# Designing a minibinder around an arginine

An arginine sits on a helix of 6-O-methylguanine-DNA methyltransferase, offering a binder a long stem to lean against and a charged tip to pair with. This DNA repair protein is our target, and the starting design is a 68-residue minibinder. Every structure and binding outcome here is computed, not measured.

Target: MTEQFYITFHTPLGWMRPISDGTSLIRLDWQQSPWRNGYDGAQEPIDHVSRETKQQILDYLAGTRTSFDLPLAPEGKSKSGCDWLSIMAQIPYGTTVSYKQFAAMADKPNAPRAAGSACARNPIPIIYPCHRVVRSDGSLGNYGGGDMSSPKDPENLGRKDWLIKHEHGHR

Starting binder: NSYYELFSQIYKKYGPEKMEILKNDPDLFFEFLDQYAKENPGAVDFDIEDFDDVFAAFLIALFDLLNQ

That arginine is the target's Arg113, and at the start the binder's Phe30, Asp34, Phe46 and Ile48 gather around it. Each mutant makes one or two substitutions in the best binder so far, called the baseline, and is compared with it. Substitutions carry forward only when a mutant becomes the new baseline.

## 1. Asp25 to Thr, Phe30 to His

Asp25, in a binder loop, hydrogen-bonds to the target's Ser78, while Phe30 on helix 3 rests against the target's Arg113, Ala114 and Ser117. By the model, this mutant is far less likely to bind. It has no reliable pose, so the damage cannot be traced to either substitution.

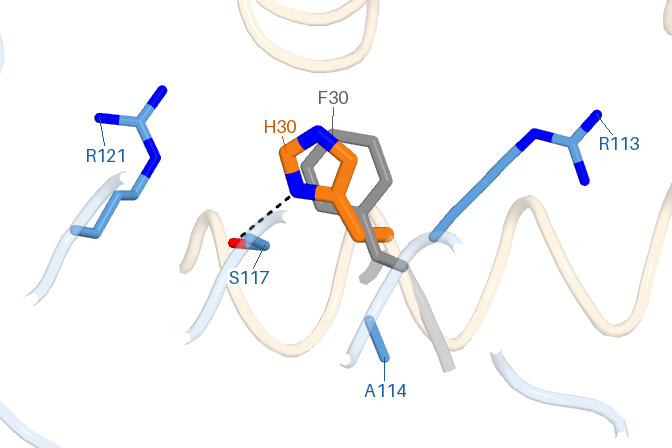
Phe30 to His, with the old side chain in gray, the new one in orange, and target residues Arg113, Ala114, Ser117 and Arg121 in blue. These views use one predicted model apiece and draw its polar contacts as dashes; the text follows the consensus of the predictions, so the two can differ.

## 2. Glu31 to Asp

Glu31, on helix 3, hydrogen-bonds to the target's Ser80 and Trp84, touches Ala114 and forms a salt bridge with Lys108. With Asp, binding is predicted to be less likely, and the binder's placement becomes uncertain. The charge is unchanged, so the shorter side chain probably lacks the reach.

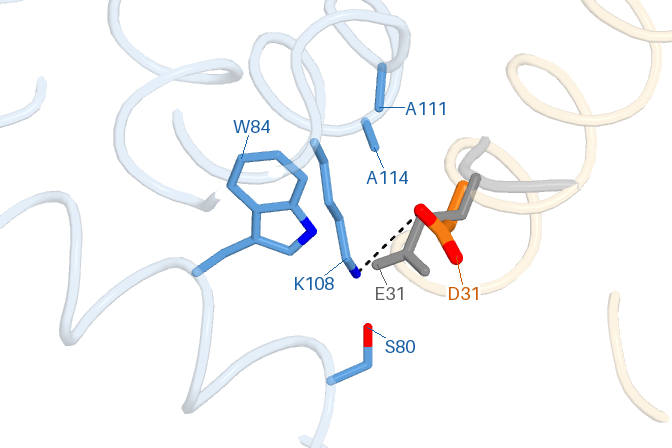
Glu31 to Asp, near the target's Ser80, Trp84 and Lys108.

## 3. Phe30 to Ala, Phe46 to Glu

Both rings lean on the target's Arg113, Phe30 from helix 3 and Phe46 from a loop. The modelled chance of binding stays about the same.

Ala30 keeps only the Arg113 contact, and Glu46 hardly reaches that residue. The binder's Leu33 and Asp45 backbone now engage Arg113, while hydrogen bonds to the target's Ser78 and Trp84 disappear. Gains and losses may be cancelling.

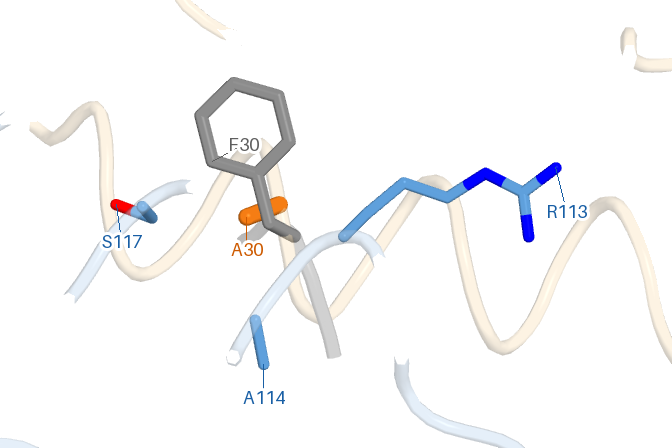
Phe30 to Ala, facing the target's Arg113, Ala114 and Ser117.

## 4. Pro26 to Gln, Asp50 to Trp

Pro26, on helix 3, sits against the target's Arg121, and the loop residue Asp50 has no steady partner. The model finds this mutant about as likely to bind as the baseline.

Gln26 hydrogen-bonds to Arg121, and Trp50 grazes the target's Lys152. Arg121 swaps its salt bridge from the binder's Asp52 to Asp27, which suggests a reshuffle with little net gain.

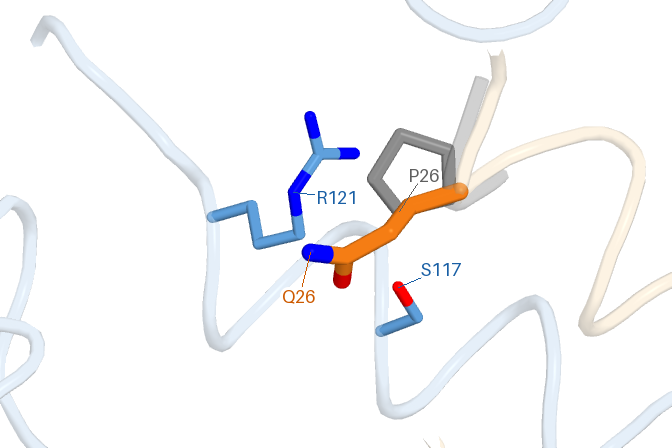
Pro26 to Gln, beside the target's Ser117 and Arg121.

## 5. Pro26 to Ala

Here the proline against the target's Arg121 changes alone. The prediction hardly moves. Ala26 touches the same arginine, so the proline ring seems dispensable.

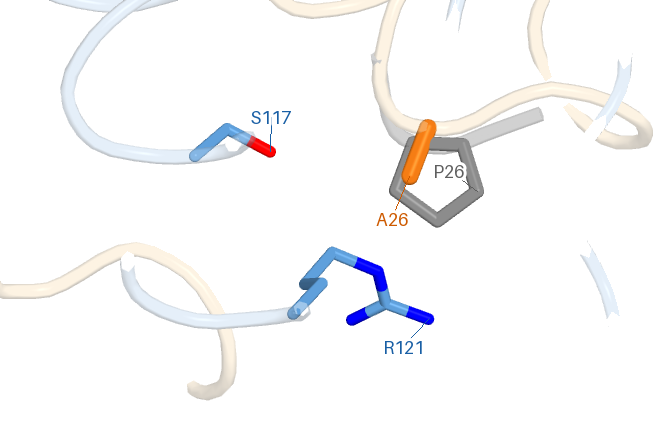
Pro26 to Ala, beside the target's Ser117 and Arg121.

## 6. Asp45 to Pro

Asp45 lies in a binder loop without a lasting target contact. Binding is no more or less likely, by the model. Proline removes a charge and restricts the backbone, but it finds no partner here either.

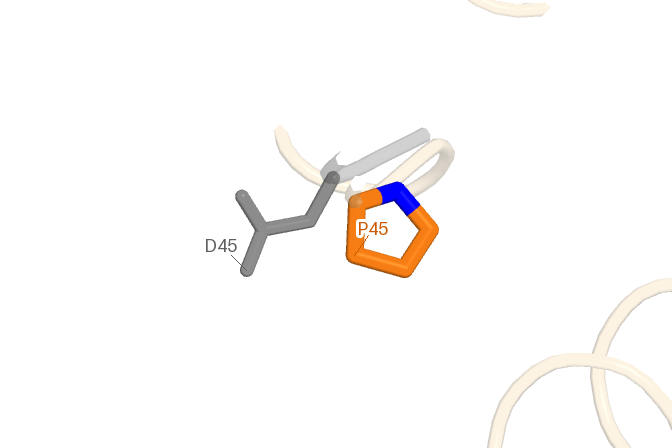
Asp45 to Pro, with no target residue close enough to draw.

## 7. Lys23 to Arg

Lys23, on the binder's helix 2, does not steadily touch the target. The mutant comes out level with the baseline in the model. Arg23 keeps the charge and also stays out of the interface, which is probably why.

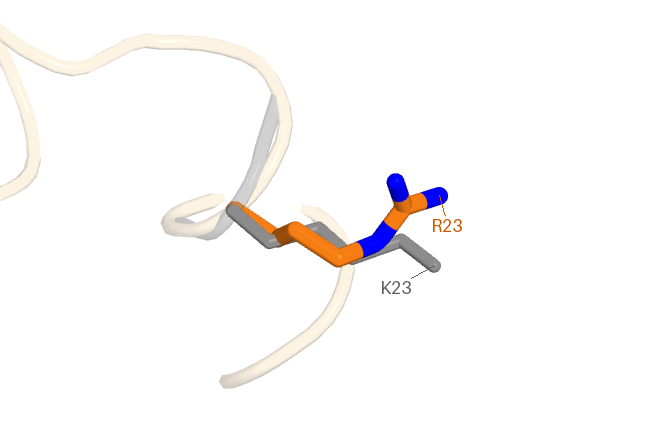
Lys23 to Arg, with no target residue in range.

## 8. Lys38 to Tyr, Asp45 to Pro

Lys38, on helix 3, only brushes the target's Asn110, and Asp45 has no steady contact. This pair is more likely to bind, by the model, and becomes the baseline.

Tyr38 settles against Asn110, while Pro45 remains unengaged. Since Pro45 alone made no difference, the tyrosine's broad ring is the likelier source of the gain, though the two may cooperate.

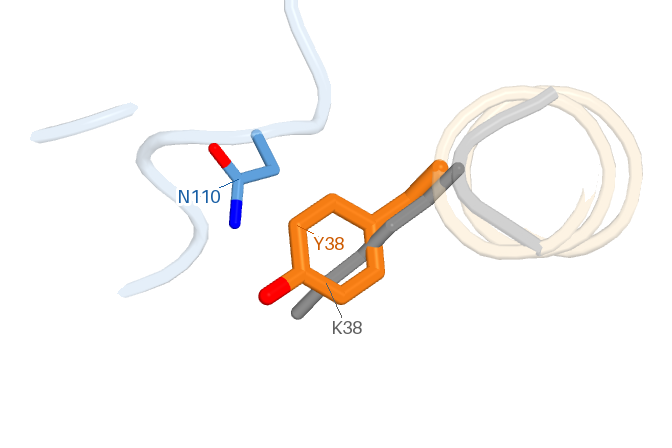
Lys38 to Tyr, next to the target's Asn110.

## 9. Phe30 to Tyr

This substitution adds a hydroxyl to the ring covering the target's Arg113, Ala114 and Ser117. The predicted likelihood of binding holds steady. Tyr30 covers the same residues, suggesting that the ring does the work.

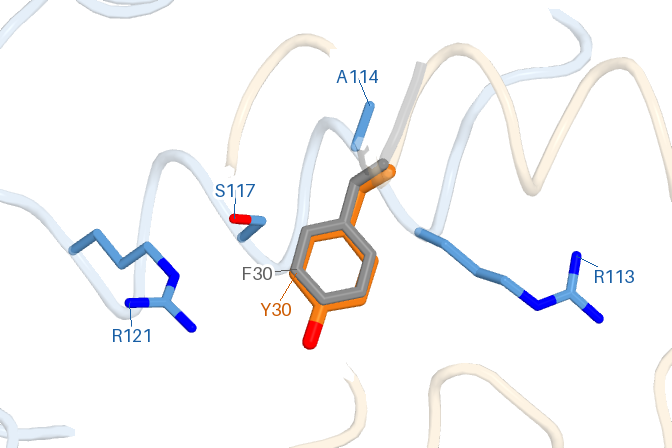
Phe30 to Tyr, with the target's Arg113, Ala114, Ser117 and Arg121.

## 10. Phe46 to Glu

The loop phenylalanine that leans on the target's Arg113 now changes by itself. The model makes this mutant far more likely to bind, and Glu46 joins the baseline.

Glu46 itself only skims Arg113. However, the binder's Leu33 now presses on that arginine, and the Pro45 backbone hydrogen-bonds to it. The binder's Glu49 shifts its packing from the target's Arg135 to Lys152, and Ile48 leaves the target's Tyr99 and Pro112.

Removing the ring may let the loop resettle, and an acid should suit this basic surface. In hindsight, Ala30 may have masked this benefit in mutant 3, although the baseline was different then.

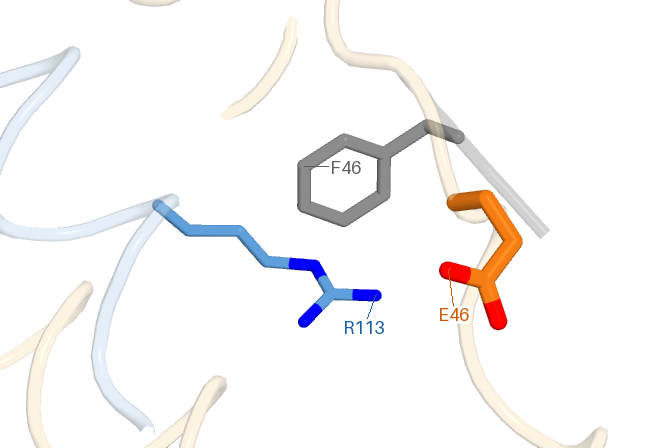
Phe46 to Glu, near the target's Arg113.

## 11. Ala56 to Ser

Ala56, on the binder's helix 4, has no regular target partner. Modelled binding is about as likely as before. Ser56 also makes no steady contact, so its hydroxyl appears to add nothing.

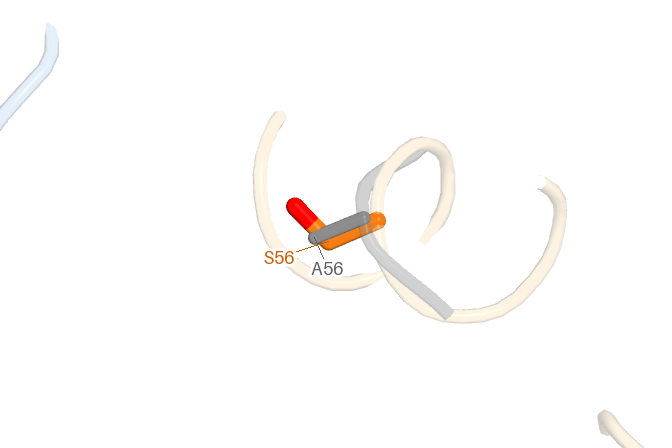
Ala56 to Ser, with no target residue near enough to show.

## 12. Ser2 to Glu, Pro26 to Ala

Ser2, on helix 1, is outside the interface, and Pro26 touches the target's Arg121. The model sees no real change. Glu2 finds no partner and Ala26 keeps the Arg121 contact. New packing between the binder's Glu31 and the target's Trp84 brings no evident benefit.

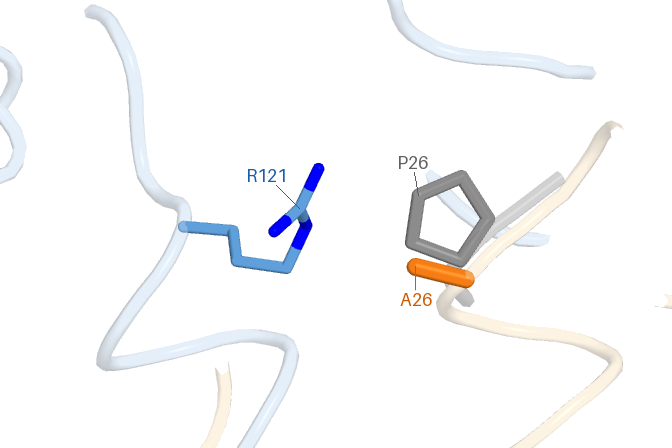
Pro26 to Ala, against the target's Arg121.

## 13. Phe30 to Gln, Pro45 to Trp

Both binder residues hold the target's Arg113, Phe30 with its ring and Pro45 through its backbone. Binding becomes far less likely in the model.

Gln30 reaches the target's Ala114 and Ser117 but not Arg113, and Trp45 makes no steady contact. The binder's Val44 also lets go of Arg113. A looser hold on this arginine is a plausible cause, but either substitution could be responsible.

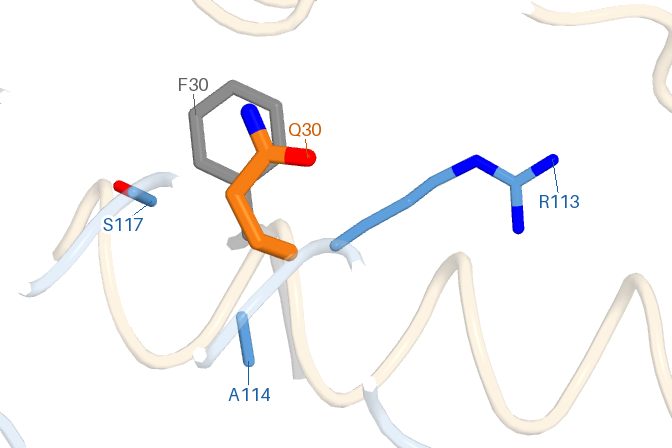
Phe30 to Gln, facing the target's Arg113, Ala114 and Ser117.

## 14. Val44 to Glu

Val44, in the binder's loop, lies against the target's Arg113. With Glu there, the design is less likely to bind, by the model.

Glu44 does form a salt bridge with Arg113, but backbone hydrogen bonds are lost from Pro45 to Arg113 and from Glu49 to the target's Asn142. The new charge pair seems to cost the loop its fit.

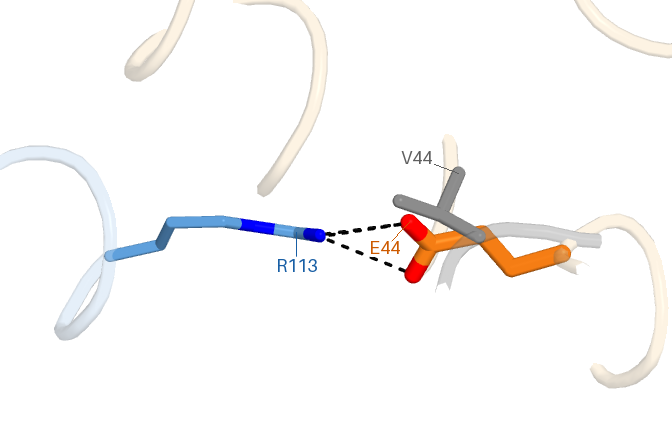
Val44 to Glu, beside the target's Arg113.

## 15. Pro26 to Asp, Asp27 to Thr

At the start of helix 3, Pro26 touches the target's Arg121, while Asp27 pairs with the target's Lys77 and rests on Gly81. The model rates this mutant more likely to bind, and both substitutions enter the baseline.

Asp26 forms salt bridges with Lys77 and Arg121, and Thr27 nestles against the target's Ser80 and Gly81. Moving the acid back one position may place it better between the positive charges, though neither substitution is tested alone. The gain comes despite Glu31 losing its hydrogen bond to Ser80 and Tyr38 its packing against the target's Asn110.

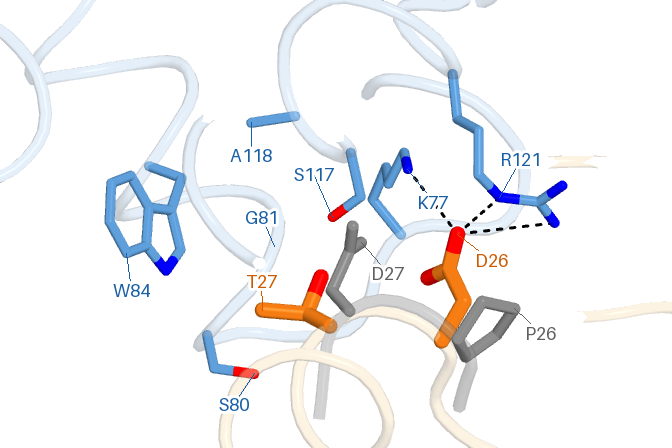
Pro26 to Asp and Asp27 to Thr, among target residues including Lys77, Ser80, Gly81 and Arg121.

## 16. Thr27 to Asp, Phe30 to Tyr

Thr27 sits on the target's Ser80 and Gly81, and Phe30 on its Arg113, Ala114 and Ser117. Together, these substitutions leave the design far less likely to bind in the model.

Asp27 takes the target's Lys77 from Asp26. Tyr30 keeps the ring's contacts, but the binder's Ile48 slips off Arg113 and Phe51 off Ser117. Tyr30 was harmless in an earlier baseline, so competition between adjacent acids is a reasonable suspect, though the tyrosine may contribute here.

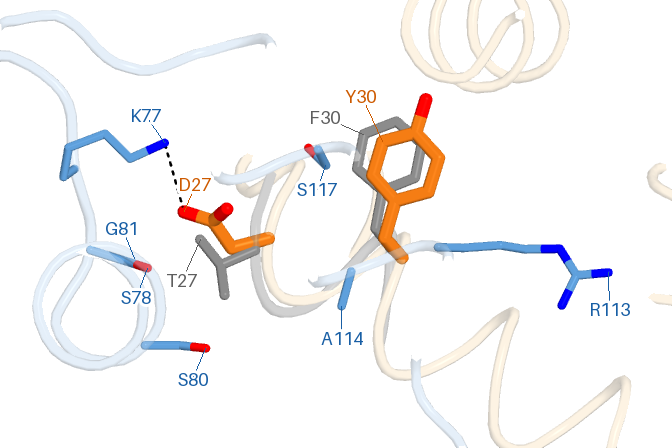
Thr27 to Asp and Phe30 to Tyr, with target residues including Lys77, Gly81, Arg113 and Ser117.

## 17. Val44 to Glu

Val44 still lies against the target's Arg113 as this substitution is made in the current baseline. The predicted chance of binding falls sharply, and no dependable pose emerges. Together with mutant 14, this suggests that the spot suits a compact nonpolar side chain better than an acid.

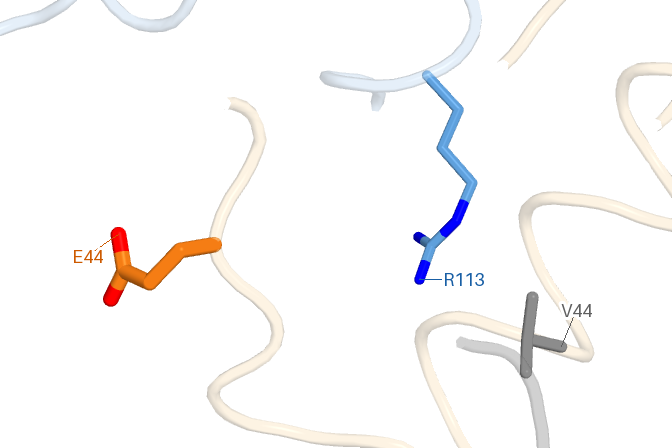
Val44 to Glu near the target's Arg113, with the mutant laid onto the earlier design's pose.

## 18. Asp34 to Pro, Glu46 to Tyr

Asp34, on helix 3, forms a salt bridge with the target's Arg113, hydrogen-bonds to the backbone of Arg113 and Ala114, and touches Ala111 and Pro112. The binder's Glu46 only skims Arg113. By the model, the mutant is far less likely to bind.

Its pose is too uncertain to read. Proline cannot make Asp34's polar contacts and tends to break helices, while Tyr46 restores a ring where losing one helped. Either could explain the drop.

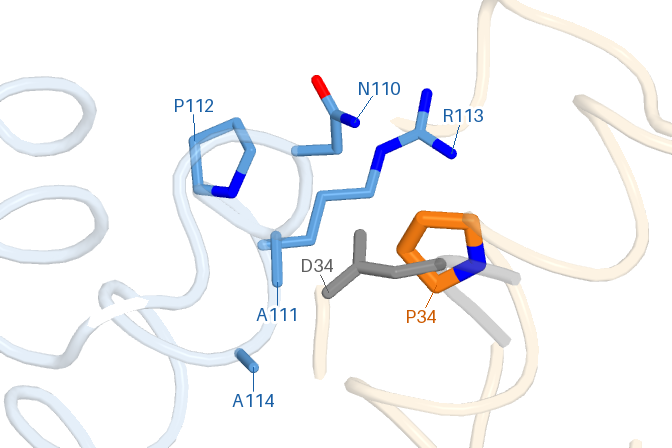
Asp34 to Pro, beside the target's stretch from Asn110 to Ala114.

## 19. Asp25 to Ser, Phe51 to Val

Asp25 hydrogen-bonds to the target's Ser78, and Phe51 on helix 4 spreads across the target's Arg113, Gly116, Ser117, Ala120 and Arg121. Binding is much less likely for this mutant, according to the model.

Ser25 has no steady partner, and Val51 reaches only Arg113 and Gly116. The binder's Asp26 also loses its salt bridge to the target's Lys77. Valine is probably too small for this patch, but the losses around position 25 may matter too.

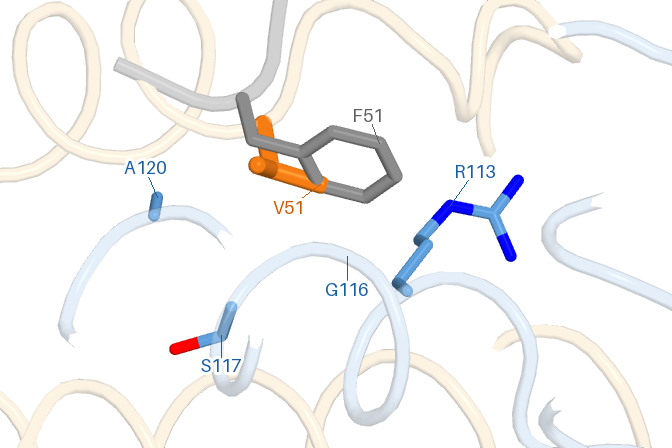
Phe51 to Val with the target's Arg113, Gly116, Ser117 and Ala120, the old binder laid onto the new pose.

## What this target wants

The best design is mutant 15, which the model finds far more likely to bind than the start. It carries Pro26 to Asp, Asp27 to Thr, Lys38 to Tyr, Asp45 to Pro and Phe46 to Glu.

Final binder: NSYYELFSQIYKKYGPEKMEILKNDDTLFFEFLDQYAYENPGAVPEDIEDFDDVFAAFLIALFDLLNQ

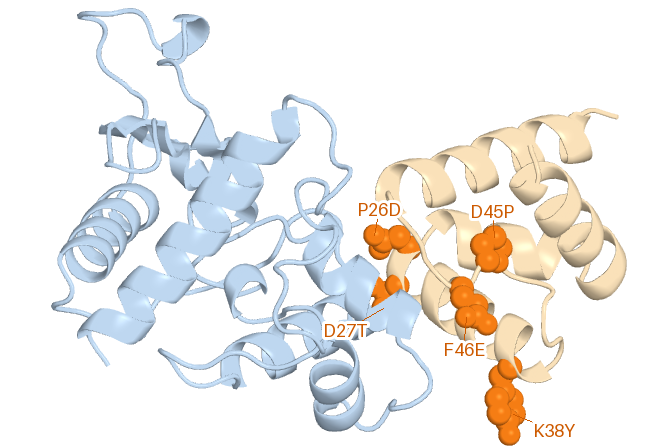
The final complex, with the target in pale blue, the binder in pale orange and the side chains that differ from the start as orange spheres.

The predictions favor a binder that surrounds the target's Arg113. Asp34 supplies the opposite charge, the Pro45 backbone adds a hydrogen bond, and Phe30, Leu33, Val44, Ile48 and Phe51 provide nonpolar packing. Aromatic rings at 30 and 51 appear to suit the neighboring target surface, where Ala114, Gly116, Ser117 and Ala120 are all small.

They also favor carefully placed acids. The binder's Asp26, with a neutral Thr27 beside it, spans the target's Lys77 and Arg121, and Asp52 also pairs with Arg121. Position 31 prefers the longer Glu, which reaches the target's Trp84 and Lys108, and position 46 prefers Glu to Phe despite making little direct contact.

The changes to avoid, by the model, are shortening Glu31 and putting Glu at 44, even for a salt bridge. The double mutants also warn, less decisively, against acids at both 26 and 27, proline at 34, and smaller side chains in place of the rings at 30 and 51.